Reading a predicted interface on a TerB family protein, one substitution at a time

The target is a TerB family tellurite resistance protein from Oceanospirillales, and the sequence used may be one domain of it.

Target sequence: MLQKLFQWFEQEAEEPEKDTRVELAAAVLMVEVIMADHEVSADEEQVLKERISESLKLPDDEVEAMMAEARKEQEQTLDLYQYTTVINEQFSPTEKYLLLVDLWLLAYANGNVHRYEDALVRKVSDLLYMSHSDFIQAKHEARDQSAAD

The site has two main parts. One is the target's N-terminal stretch, from Met1 through the helix carrying Leu5, Phe6, Trp8 and Phe9 to the loop at Pro16 and Glu17. The other is a helical region around Pro93, Glu95, Leu98, Val101 and Leu105, flanked by Arg51 to Lys57 and by Glu141 and Gln145. It offers greasy and aromatic surface, edged with charge.

The binder is a 92-residue minibinder made of four helices.

Starting binder sequence: SSMAERMMAFFLRYPRYIEKFKEIMLEYIEEAENLENLQEVEDFVNEAVKVREEILAAGGGISWWDKIVLEEVKSALDDLIEALEKRKKELQ

Predicted structure:
């Protein structure tokens, strides 16, 4: 009965699409949030590394290269629009929600969320066409995750 | 590894494909509404329940991130199973 599902899966699993532009775009947004003040603590660096590794499913030897590339891109940009455009083109709604939770986790890594960090995550959420309820739900999820640590 | 285990590992690595999975589940839901053979509906229920249980078993011990992905997949299968159970009741 589920033949259509299994046939589709067998075809896709053989050659899934690879596109590193969306991974870099997500990493740039993460760097933008963690760099909201001009210094990043060792604890904040570790949270950033963990989010890039787990959310983008990168092996450890690729995470440092991605972080370095993302920092270079972040230093050169005046506008988040180019990165949110890539994300809107290539991420599913679920992947965008997961990214929004990541951005909140990074904001909480600075301690209590400052007004600037809240505004930055809100701007990203709006550019990703996320609903107000997604924005709030992701914030609460990240807060609950941070408290459990 | 089972087909369900392979599928779950695939969705954890490539969550963007969950949208196509949901589309396929909606197509099955439409087909289920038009099934006229009770035995076919019962077989379909059993197959869908088996796949769901295998996916849930494969999700054990995963991160909270991976639990969100798992819930998306489980929810779509639950919707199909619900439609099949409704159709089974109509044919009895």
């Amino acid at each position: 009965m589920l033949q259509k599902l299994f046939q589709w899966f067998e075809q896709e699993a053989e050659e899934p699409e690879k596109d590193t532009r969306v991974e870099l775009a997500a990493a740039v947004l993460m760097v933008e949030v963690i760099m909201a003040d001009h210094e990043v603590s060792a604890d904040e660096e570790q949270v950033l590394k963990e989010r890039i590794s787990e959310s983008l499913k990168l092996p450890d030897d690729e995470v440092e290269a991605m972080m370095a590339e993302a920092r270079k891109e972040q230093e050169q940009t005046l506008d988040l629009y180019q990165y949110t455009t890539v994300i809107n083109e290539q991420f599913s709604p679920t992947e965008k929600y997961l990214l929004l939770v990541d951005l909140w986790l990074l904001a909480y890594a600075n301690g209590n969320v400052h007004r600037y960090e809240d505004a930055l995550v809100r701007k990203v959420s709006d550019l990703l066409y996320m609903s107000h309820s997604d924005f709030i739900q992701a914030k609460h999820e990240a807060r609950d995750q941070s408290a459990a640590d | 590894s089972s087909m369900a285990e392979r599928m779950m590992a695939f969705f954890l690595r490539y969550p963007r494909y969950i949208e196509k999975f949901k589309e396929i589940m909606l197509e099955y839901i439409e087909e289920a509404e038009n099934l006229e053979n009770l035995q076919e509906v019962e077989d379909f229920v059993n197959e869908a329940v088996k796949v769901r249980e295998e996916i849930l078993a494969a999700g054990g011990g995963i991160s909270w991130w991976d639990k969100i992905v798992l819930e998306e997949v489980k929810s779509a299968l639950d919707d199909l199973i619900e439609a099949l159970e409704k159709r089974k009741k109509e044919l009895q």

In the starting model, binder helices 1 and 2 lie along the target's N-terminal helix, helix 3 covers Met1 and Leu2, and helix 4 reaches the second region. Every structure and outcome here is computed: a structure prediction model's judgement of the interface, not a laboratory assay, stands behind each label. Each mutant is compared with the parent sequence, the best design so far, and its substitutions are kept only if it outranks that parent.

What happens when the first mutant combines p.Phe11Met in helix 1 with p.Glu19Leu in helix 2? In the parent sequence, the binder's Phe11 rests against target Trp8, and Glu19 lies against target Pro93.

Result: The mutant is a poorer predicted binder, and neither substitution is kept. The model places neither new side chain reliably. Losing the aromatic ring at 11 may matter, but the pair cannot be separated.

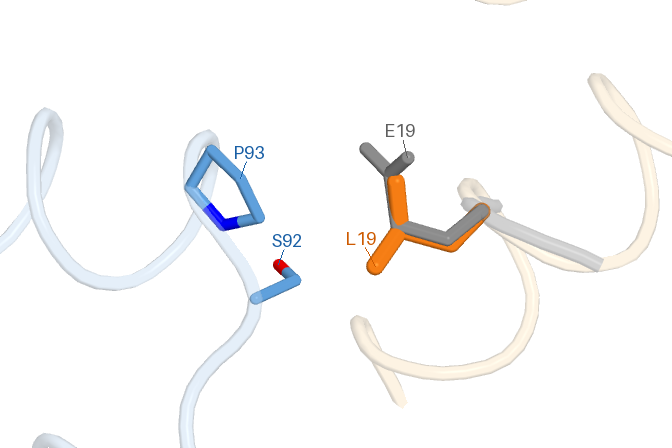
Close-up of p.Glu19Leu laid onto the earlier design's pose, with the old side chain gray, the new one orange and target residues Ser92 and Pro93 blue. Dashes in these pictures mark polar contacts in a single prediction; only those that persist from model to model count as bonds in the text.

Can leucine replace tyrosine in p.Tyr28Leu? Binder Tyr28, in helix 2, uses its side chain to hydrogen-bond with the backbone of target Met1, Leu2, Lys4 and Leu5, and it also packs against Leu2, Lys4 and Leu5.

Result: This substitution is predicted to weaken binding, so Tyr28 stays. No dependable position emerges for the leucine. A likely reason is that leucine has no hydroxyl group and cannot make the side-chain hydrogen bonds.

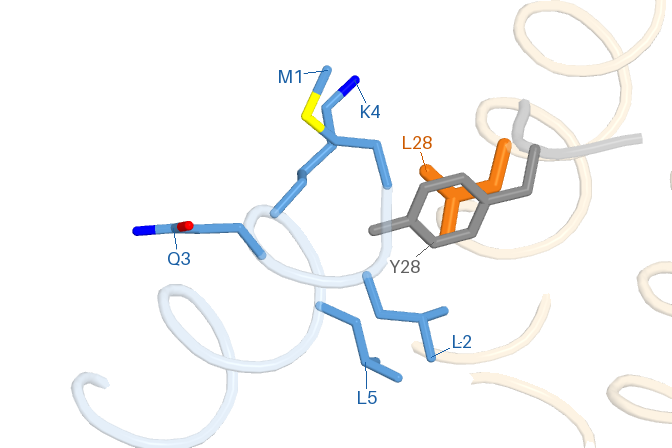
Close-up of p.Tyr28Leu with target residues Met1, Leu2, Gln3, Lys4 and Leu5.

What does a reversal of charge do in p.Lys20Glu? Binder Lys20, in helix 2, lies against the ring of target Trp8.

Result: The predicted effect is neutral, and the parent sequence is unchanged. Glu20 still packs on Trp8 and gains a hydrogen bond to it, but it also sits near the like-charged Glu12 of the target. The gain and the repulsion may roughly cancel.

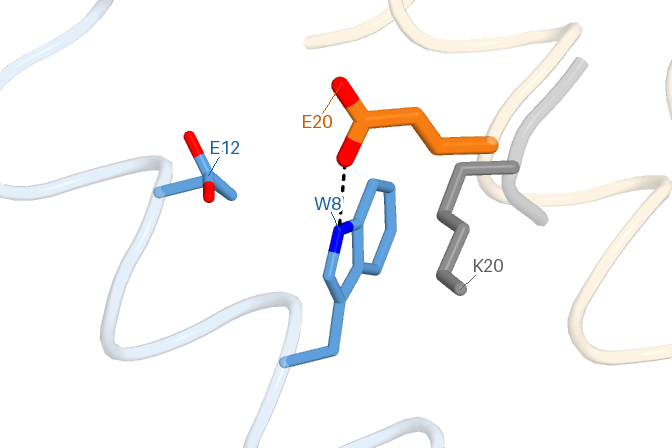
Close-up of p.Lys20Glu with target residues Trp8 and Glu12.

The next mutant joins p.Tyr14Arg, in the loop after helix 1, to p.Trp64Phe, in helix 4. Binder Tyr14 touches target Pro16, while Trp64 covers Val101, Leu105, Glu141 and Gln145. Does the interface tolerate both?

Result: The pair is predicted to diminish binding and is dropped. Neither replacement has a trustworthy placement. Phenylalanine is smaller than tryptophan and arginine lacks tyrosine's ring, so either could contribute; the mutant cannot say which does.

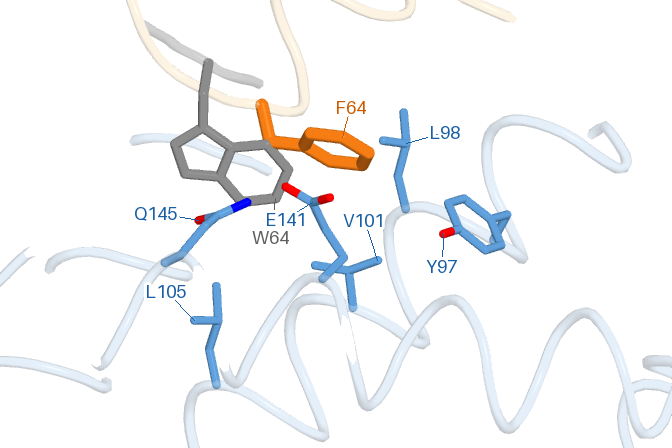
Close-up of p.Trp64Phe with target residues Tyr97, Leu98, Val101, Leu105, Glu141 and Gln145.

Does helix 2 need an aromatic ring at position 21, or will the branched side chain of p.Phe21Ile do? Binder Phe21 packs on target Leu5 and Trp8.

Result: The mutant is predicted to bind about as well as its parent, which remains the reference. Ile21 keeps Leu5 but loses Trp8, and binder Tyr28 also loses its packing on Leu5. Isoleucine is still greasy, which may be enough here.

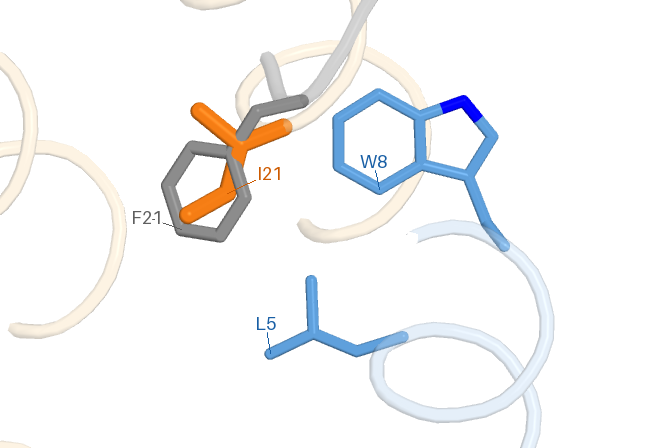
Close-up of p.Phe21Ile with target residues Leu5 and Trp8.

One helical turn further on, binder Ile24 meets the same two target residues, Leu5 and Trp8. What if it becomes small and polar, as in p.Ile24Ser?

Result: The substitution is predicted to destabilize the complex and is not kept. The model offers no firm contacts for Ser24. Serine probably has too little nonpolar surface to replace isoleucine against a leucine and a tryptophan.

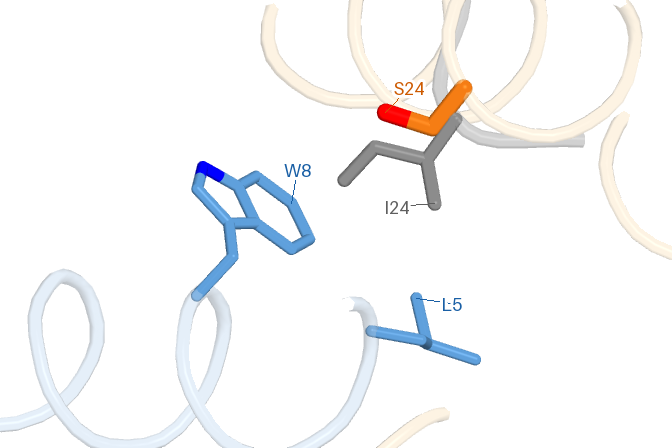
Close-up of p.Ile24Ser laid onto the earlier design's pose, with target residues Leu5 and Trp8.

Position 19 returns, this time alone. Binder Glu19 lies against target Pro93; does p.Glu19Asp, which keeps the charge but shortens the side chain, change anything?

Result: Predicted binding hardly moves, and Glu19 stays. Asp19 trades the proline contact for hydrogen bonds to target Ser92 and Thr94, including the backbone of Thr94. Elsewhere, binder Ile68 gains packing on Glu141, while Arg16 loses a backbone hydrogen bond to Glu95 and Tyr28 loses Leu5. These gains and losses may offset one another.

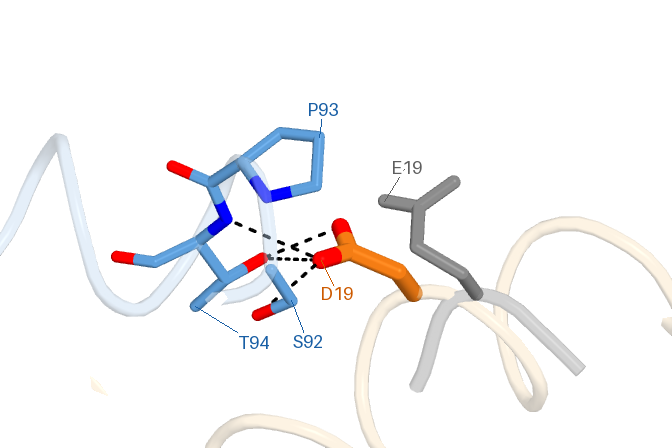
Close-up of p.Glu19Asp with target residues Ser92, Pro93 and Thr94.

Position 14 can also be tested by itself. Would p.Tyr14Leu, greasy but not aromatic, hold the loop against target Pro16 as binder Tyr14 does?

Result: It is a poorer predicted binder, so the tyrosine remains. Leu14 has no confident placement. Together with the earlier arginine mutant, this fits a preference for an aromatic side chain beside the proline, though only the leucine result isolates the position.

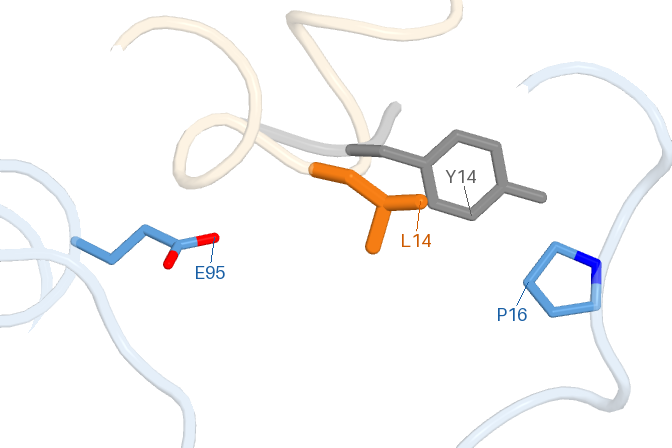
Close-up of p.Tyr14Leu with target residues Pro16 and Glu95.

How do two rings swapped for flexible or branched chains fare? This mutant carries p.Phe10Met in helix 1 and p.Phe44Leu in helix 3. Binder Phe10 packs on target Phe9, Glu12, Ala13 and Pro16; Phe44 packs on Met1 and Leu2.

Result: The predicted effect is negative, and both phenylalanines stay. The new side chains cannot be placed with confidence. Both substitutions remove an aromatic ring, a plausible cause, but their shares remain unknown.

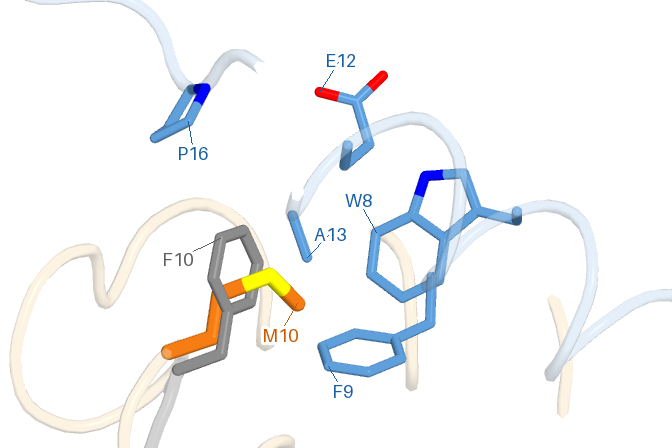
Close-up of p.Phe10Met laid onto the earlier design's pose, with target residues Trp8, Phe9, Glu12, Ala13 and Pro16.

In helix 4, binder Ile68 packs on target Tyr97 and Leu98. Does p.Ile68His, which brings in a more polar ring, upset that patch?

Result: The mutant is predicted to be on a par with its parent, and Ile68 is retained. His68 packs on the same two residues. The imidazole ring may simply be large enough to preserve the contact.

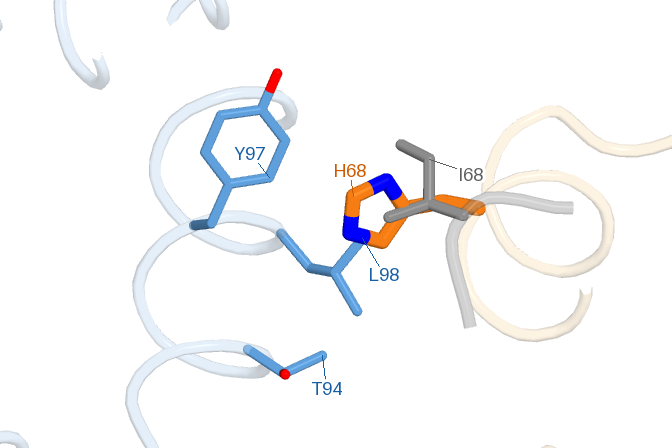
Close-up of p.Ile68His with target residues Thr94, Tyr97 and Leu98.

Near the end of helix 1, binder Arg13 lies against target Lys57. What follows from p.Arg13Gln, which removes the positive charge but keeps a polar chain?

Result: The substitution is predicted to strengthen binding, and Gln13 joins the parent sequence from here on. The listed contact is the same, packing on Lys57. Less repulsion between two positive side chains is a reasonable inference, although the contacts alone do not show it.

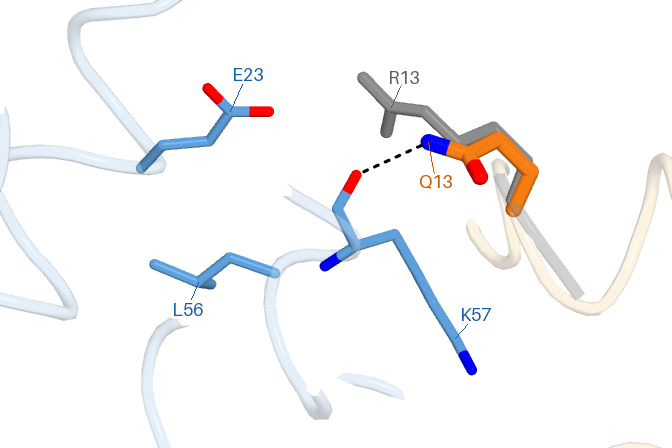
Close-up of p.Arg13Gln with target residues Glu23, Leu56 and Lys57.

In this new parent sequence, binder Trp64 covers target Leu98, Val101, Leu105, Glu141 and Gln145. How much of that can p.Trp64Pro keep?

Result: The mutant is predicted to bind less well, so Trp64 stays. Pro64 reaches only Leu105 and Gln145. Binder Glu19 gains Pro93 and Ile68 gains Val101 and Glu141, while Glu72 loses Thr94. Proline's small side chain likely leaves too much of the surface uncovered.

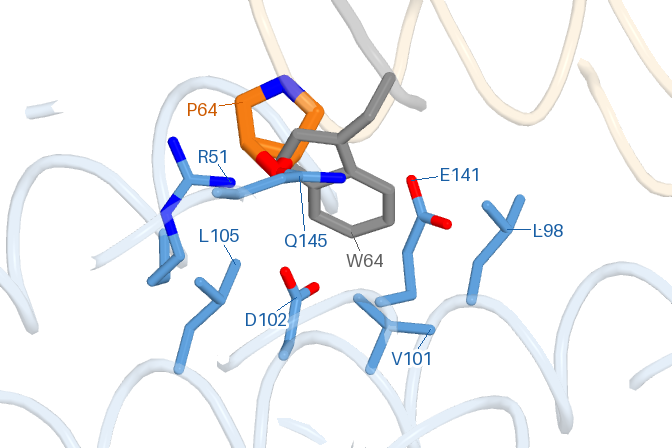
Close-up of p.Trp64Pro with target residues Arg51, Leu98, Val101, Asp102, Leu105, Glu141 and Gln145.

What of a double change in helix 2, p.Pro15His with p.Lys20Leu? Binder Pro15, at the start of the helix, touches target Glu95, and Lys20 lies on Trp8.

Result: The pair is predicted to diminish binding by a wide margin and is rejected. Neither new side chain is reliably placed, so the contacts give no explanation, and the damage cannot be assigned to one substitution.

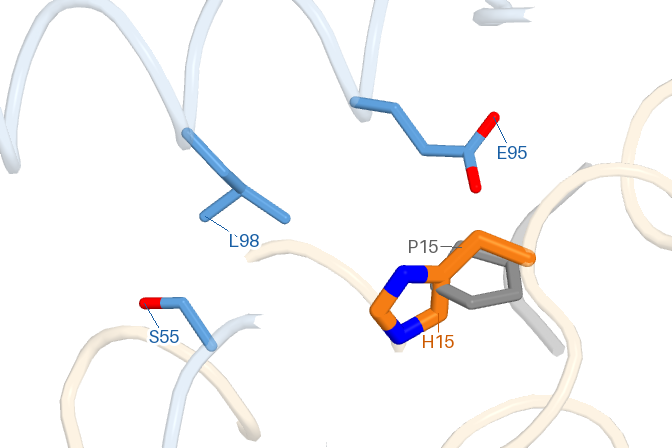
Close-up of p.Pro15His laid onto the earlier design's pose, with target residues Ser55, Glu95 and Leu98.

Now position 15 changes alone. Binder Pro15 still sits against target Glu95; what does p.Pro15Glu do there?

Result: The complex is predicted to be strongly destabilized, and Pro15 is kept. No confident contacts remain for Glu15. Placing a negative charge beside the target's own glutamate is a likely source of repulsion.

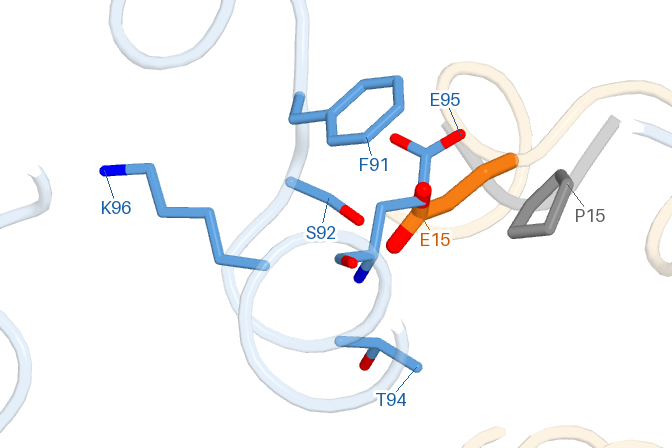
Close-up of p.Pro15Glu with the variant laid onto the earlier design's pose, and target residues Phe91, Ser92, Thr94, Glu95 and Lys96.

Binder Trp65, next to Trp64 in helix 4, packs on target Lys57 and Leu98. Can a long, charged side chain serve in its place, as in p.Trp65Arg?

Result: The substitution is predicted to boost binding greatly, and Arg65 is carried forward alongside Gln13. Its side chain hydrogen-bonds to the backbone of target Ser55 and still packs on Leu98, despite lying near the like-charged Lys57. Elsewhere Pro15 and Arg16 lose contacts with Glu95, and Phe21 loses Trp8. The new polar contact may help, but it hardly accounts for so large a gain.

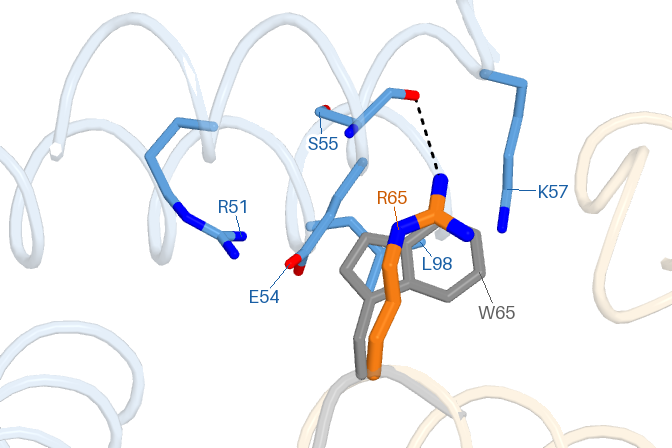
Close-up of p.Trp65Arg with target residues Arg51, Glu54, Ser55, Lys57 and Leu98.

Binder Trp64 now packs on target Leu98, Val101, Asp102, Leu105, Glu141 and Gln145. Does p.Trp64Tyr, still aromatic and able to hydrogen-bond through its hydroxyl, match it?

Result: It is a poorer predicted binder, and the tryptophan stays. Tyr64 gains hydrogen bonds to Arg51 and Asp102 and keeps Val101, Leu105, Glu141 and Gln145, but loses its packing on Leu98 and Asp102. Tryptophan's larger surface probably counts for more than the added polar contacts.

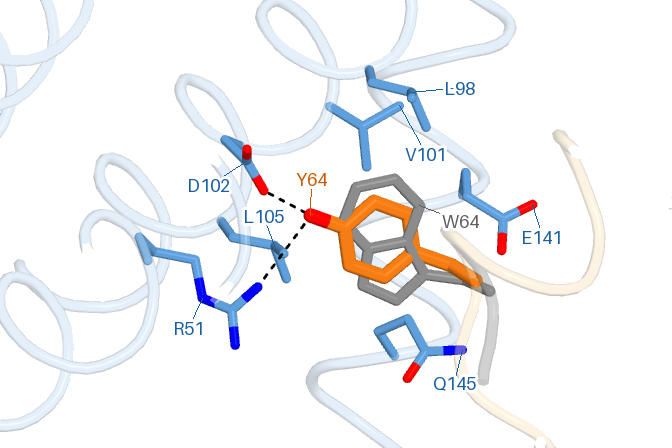
Close-up of p.Trp64Tyr with target residues Arg51, Leu98, Val101, Asp102, Leu105, Glu141 and Gln145.

Binder Leu12, in helix 1, only grazes target Lys57. Does it matter if p.Leu12Lys puts a positive charge there?

Result: Binding is predicted to stay essentially level, and Leu12 remains. Lys12 makes the same marginal contact, so a side chain this peripheral probably has little influence.

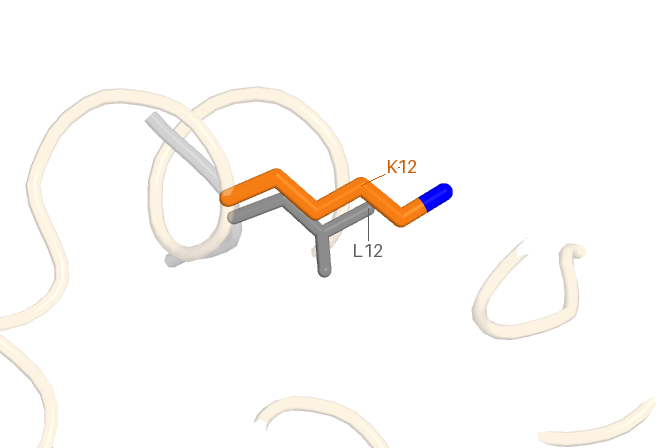
Close-up of p.Leu12Lys, where no target residue lies close enough to be drawn.

Another mutant changes two neighbors at the start of helix 2: p.Pro15Val and p.Arg16Lys. Binder Pro15 now packs on target Leu98, while Arg16 packs on Glu95 and forms a salt bridge with it. What does the pair do?

Result: The predicted effect is positive, and both substitutions are kept. Val15 packs on Thr94, Glu95 and Leu98, whereas Lys16 has only glancing contact with Gln90, Ser92 and Glu95 and loses the salt bridge. The broader nonpolar contact at 15 may outweigh that loss, but the two changes are never tested apart.

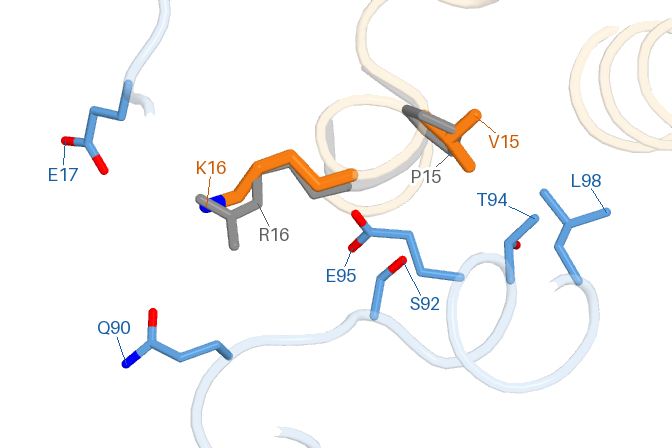
Close-up of p.Pro15Val and p.Arg16Lys with target residues Glu17, Gln90, Ser92, Thr94, Glu95 and Leu98.

The overall best design is this last mutant, which combines p.Arg13Gln, p.Trp65Arg, p.Pro15Val and p.Arg16Lys. It is predicted to bind far better than the starting design, with a confidently modelled interface.

Final binder sequence: SSMAERMMAFFLQYVKYIEKFKEIMLEYIEEAENLENLQEVEDFVNEAVKVREEILAAGGGISWRDKIVLEEVKSALDDLIEALEKRKKELQ

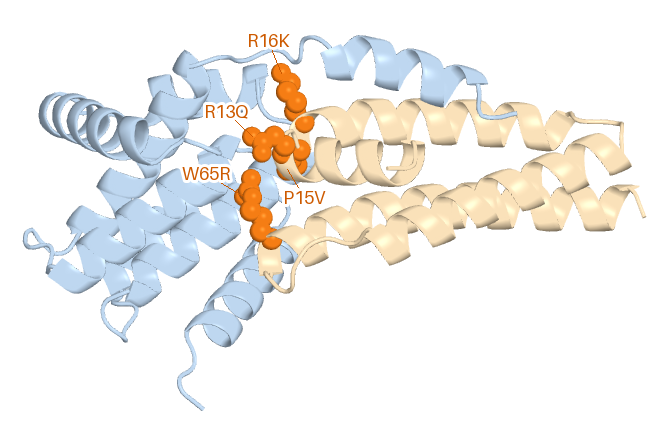
The whole final complex, with the target pale blue, the binder pale orange and the side chains that differ from the start shown as orange spheres.

What does this target want from a binder? Against its N-terminal helix, the predictions favor greasy side chains in binder helices 1 and 2. Position 24 favors isoleucine over serine, while position 21 accepts phenylalanine or isoleucine. Tyrosine is favored at 28, where it both packs and hydrogen-bonds to the target's backbone, and at 14, beside Pro16. Phenylalanines at 10, 11 and 44 look worth keeping, but with less certainty, because each was changed only alongside another residue.

Against the second region, the predictions favor a full-sized tryptophan at 64: proline and tyrosine each fall short alone, and phenylalanine does so in a pair. At 65, arginine is strongly favored over tryptophan. Position 15 is sensitive: glutamate near Glu95 is the clearest thing to avoid, histidine fares badly in a pair, and valine does well alongside lysine at 16. Near Lys57, glutamine is favored over arginine at 13, yet arginine at 65 shows that a positive charge in that neighborhood is not always harmful.

Other positions look forgiving. Glutamate at 20, aspartate at 19, histidine at 68 and lysine at 12 each leave the prediction about level, so they offer room to adjust other properties. The predictions favor preserving the broad nonpolar contacts first, then adding polar ones where they do not cost that packing.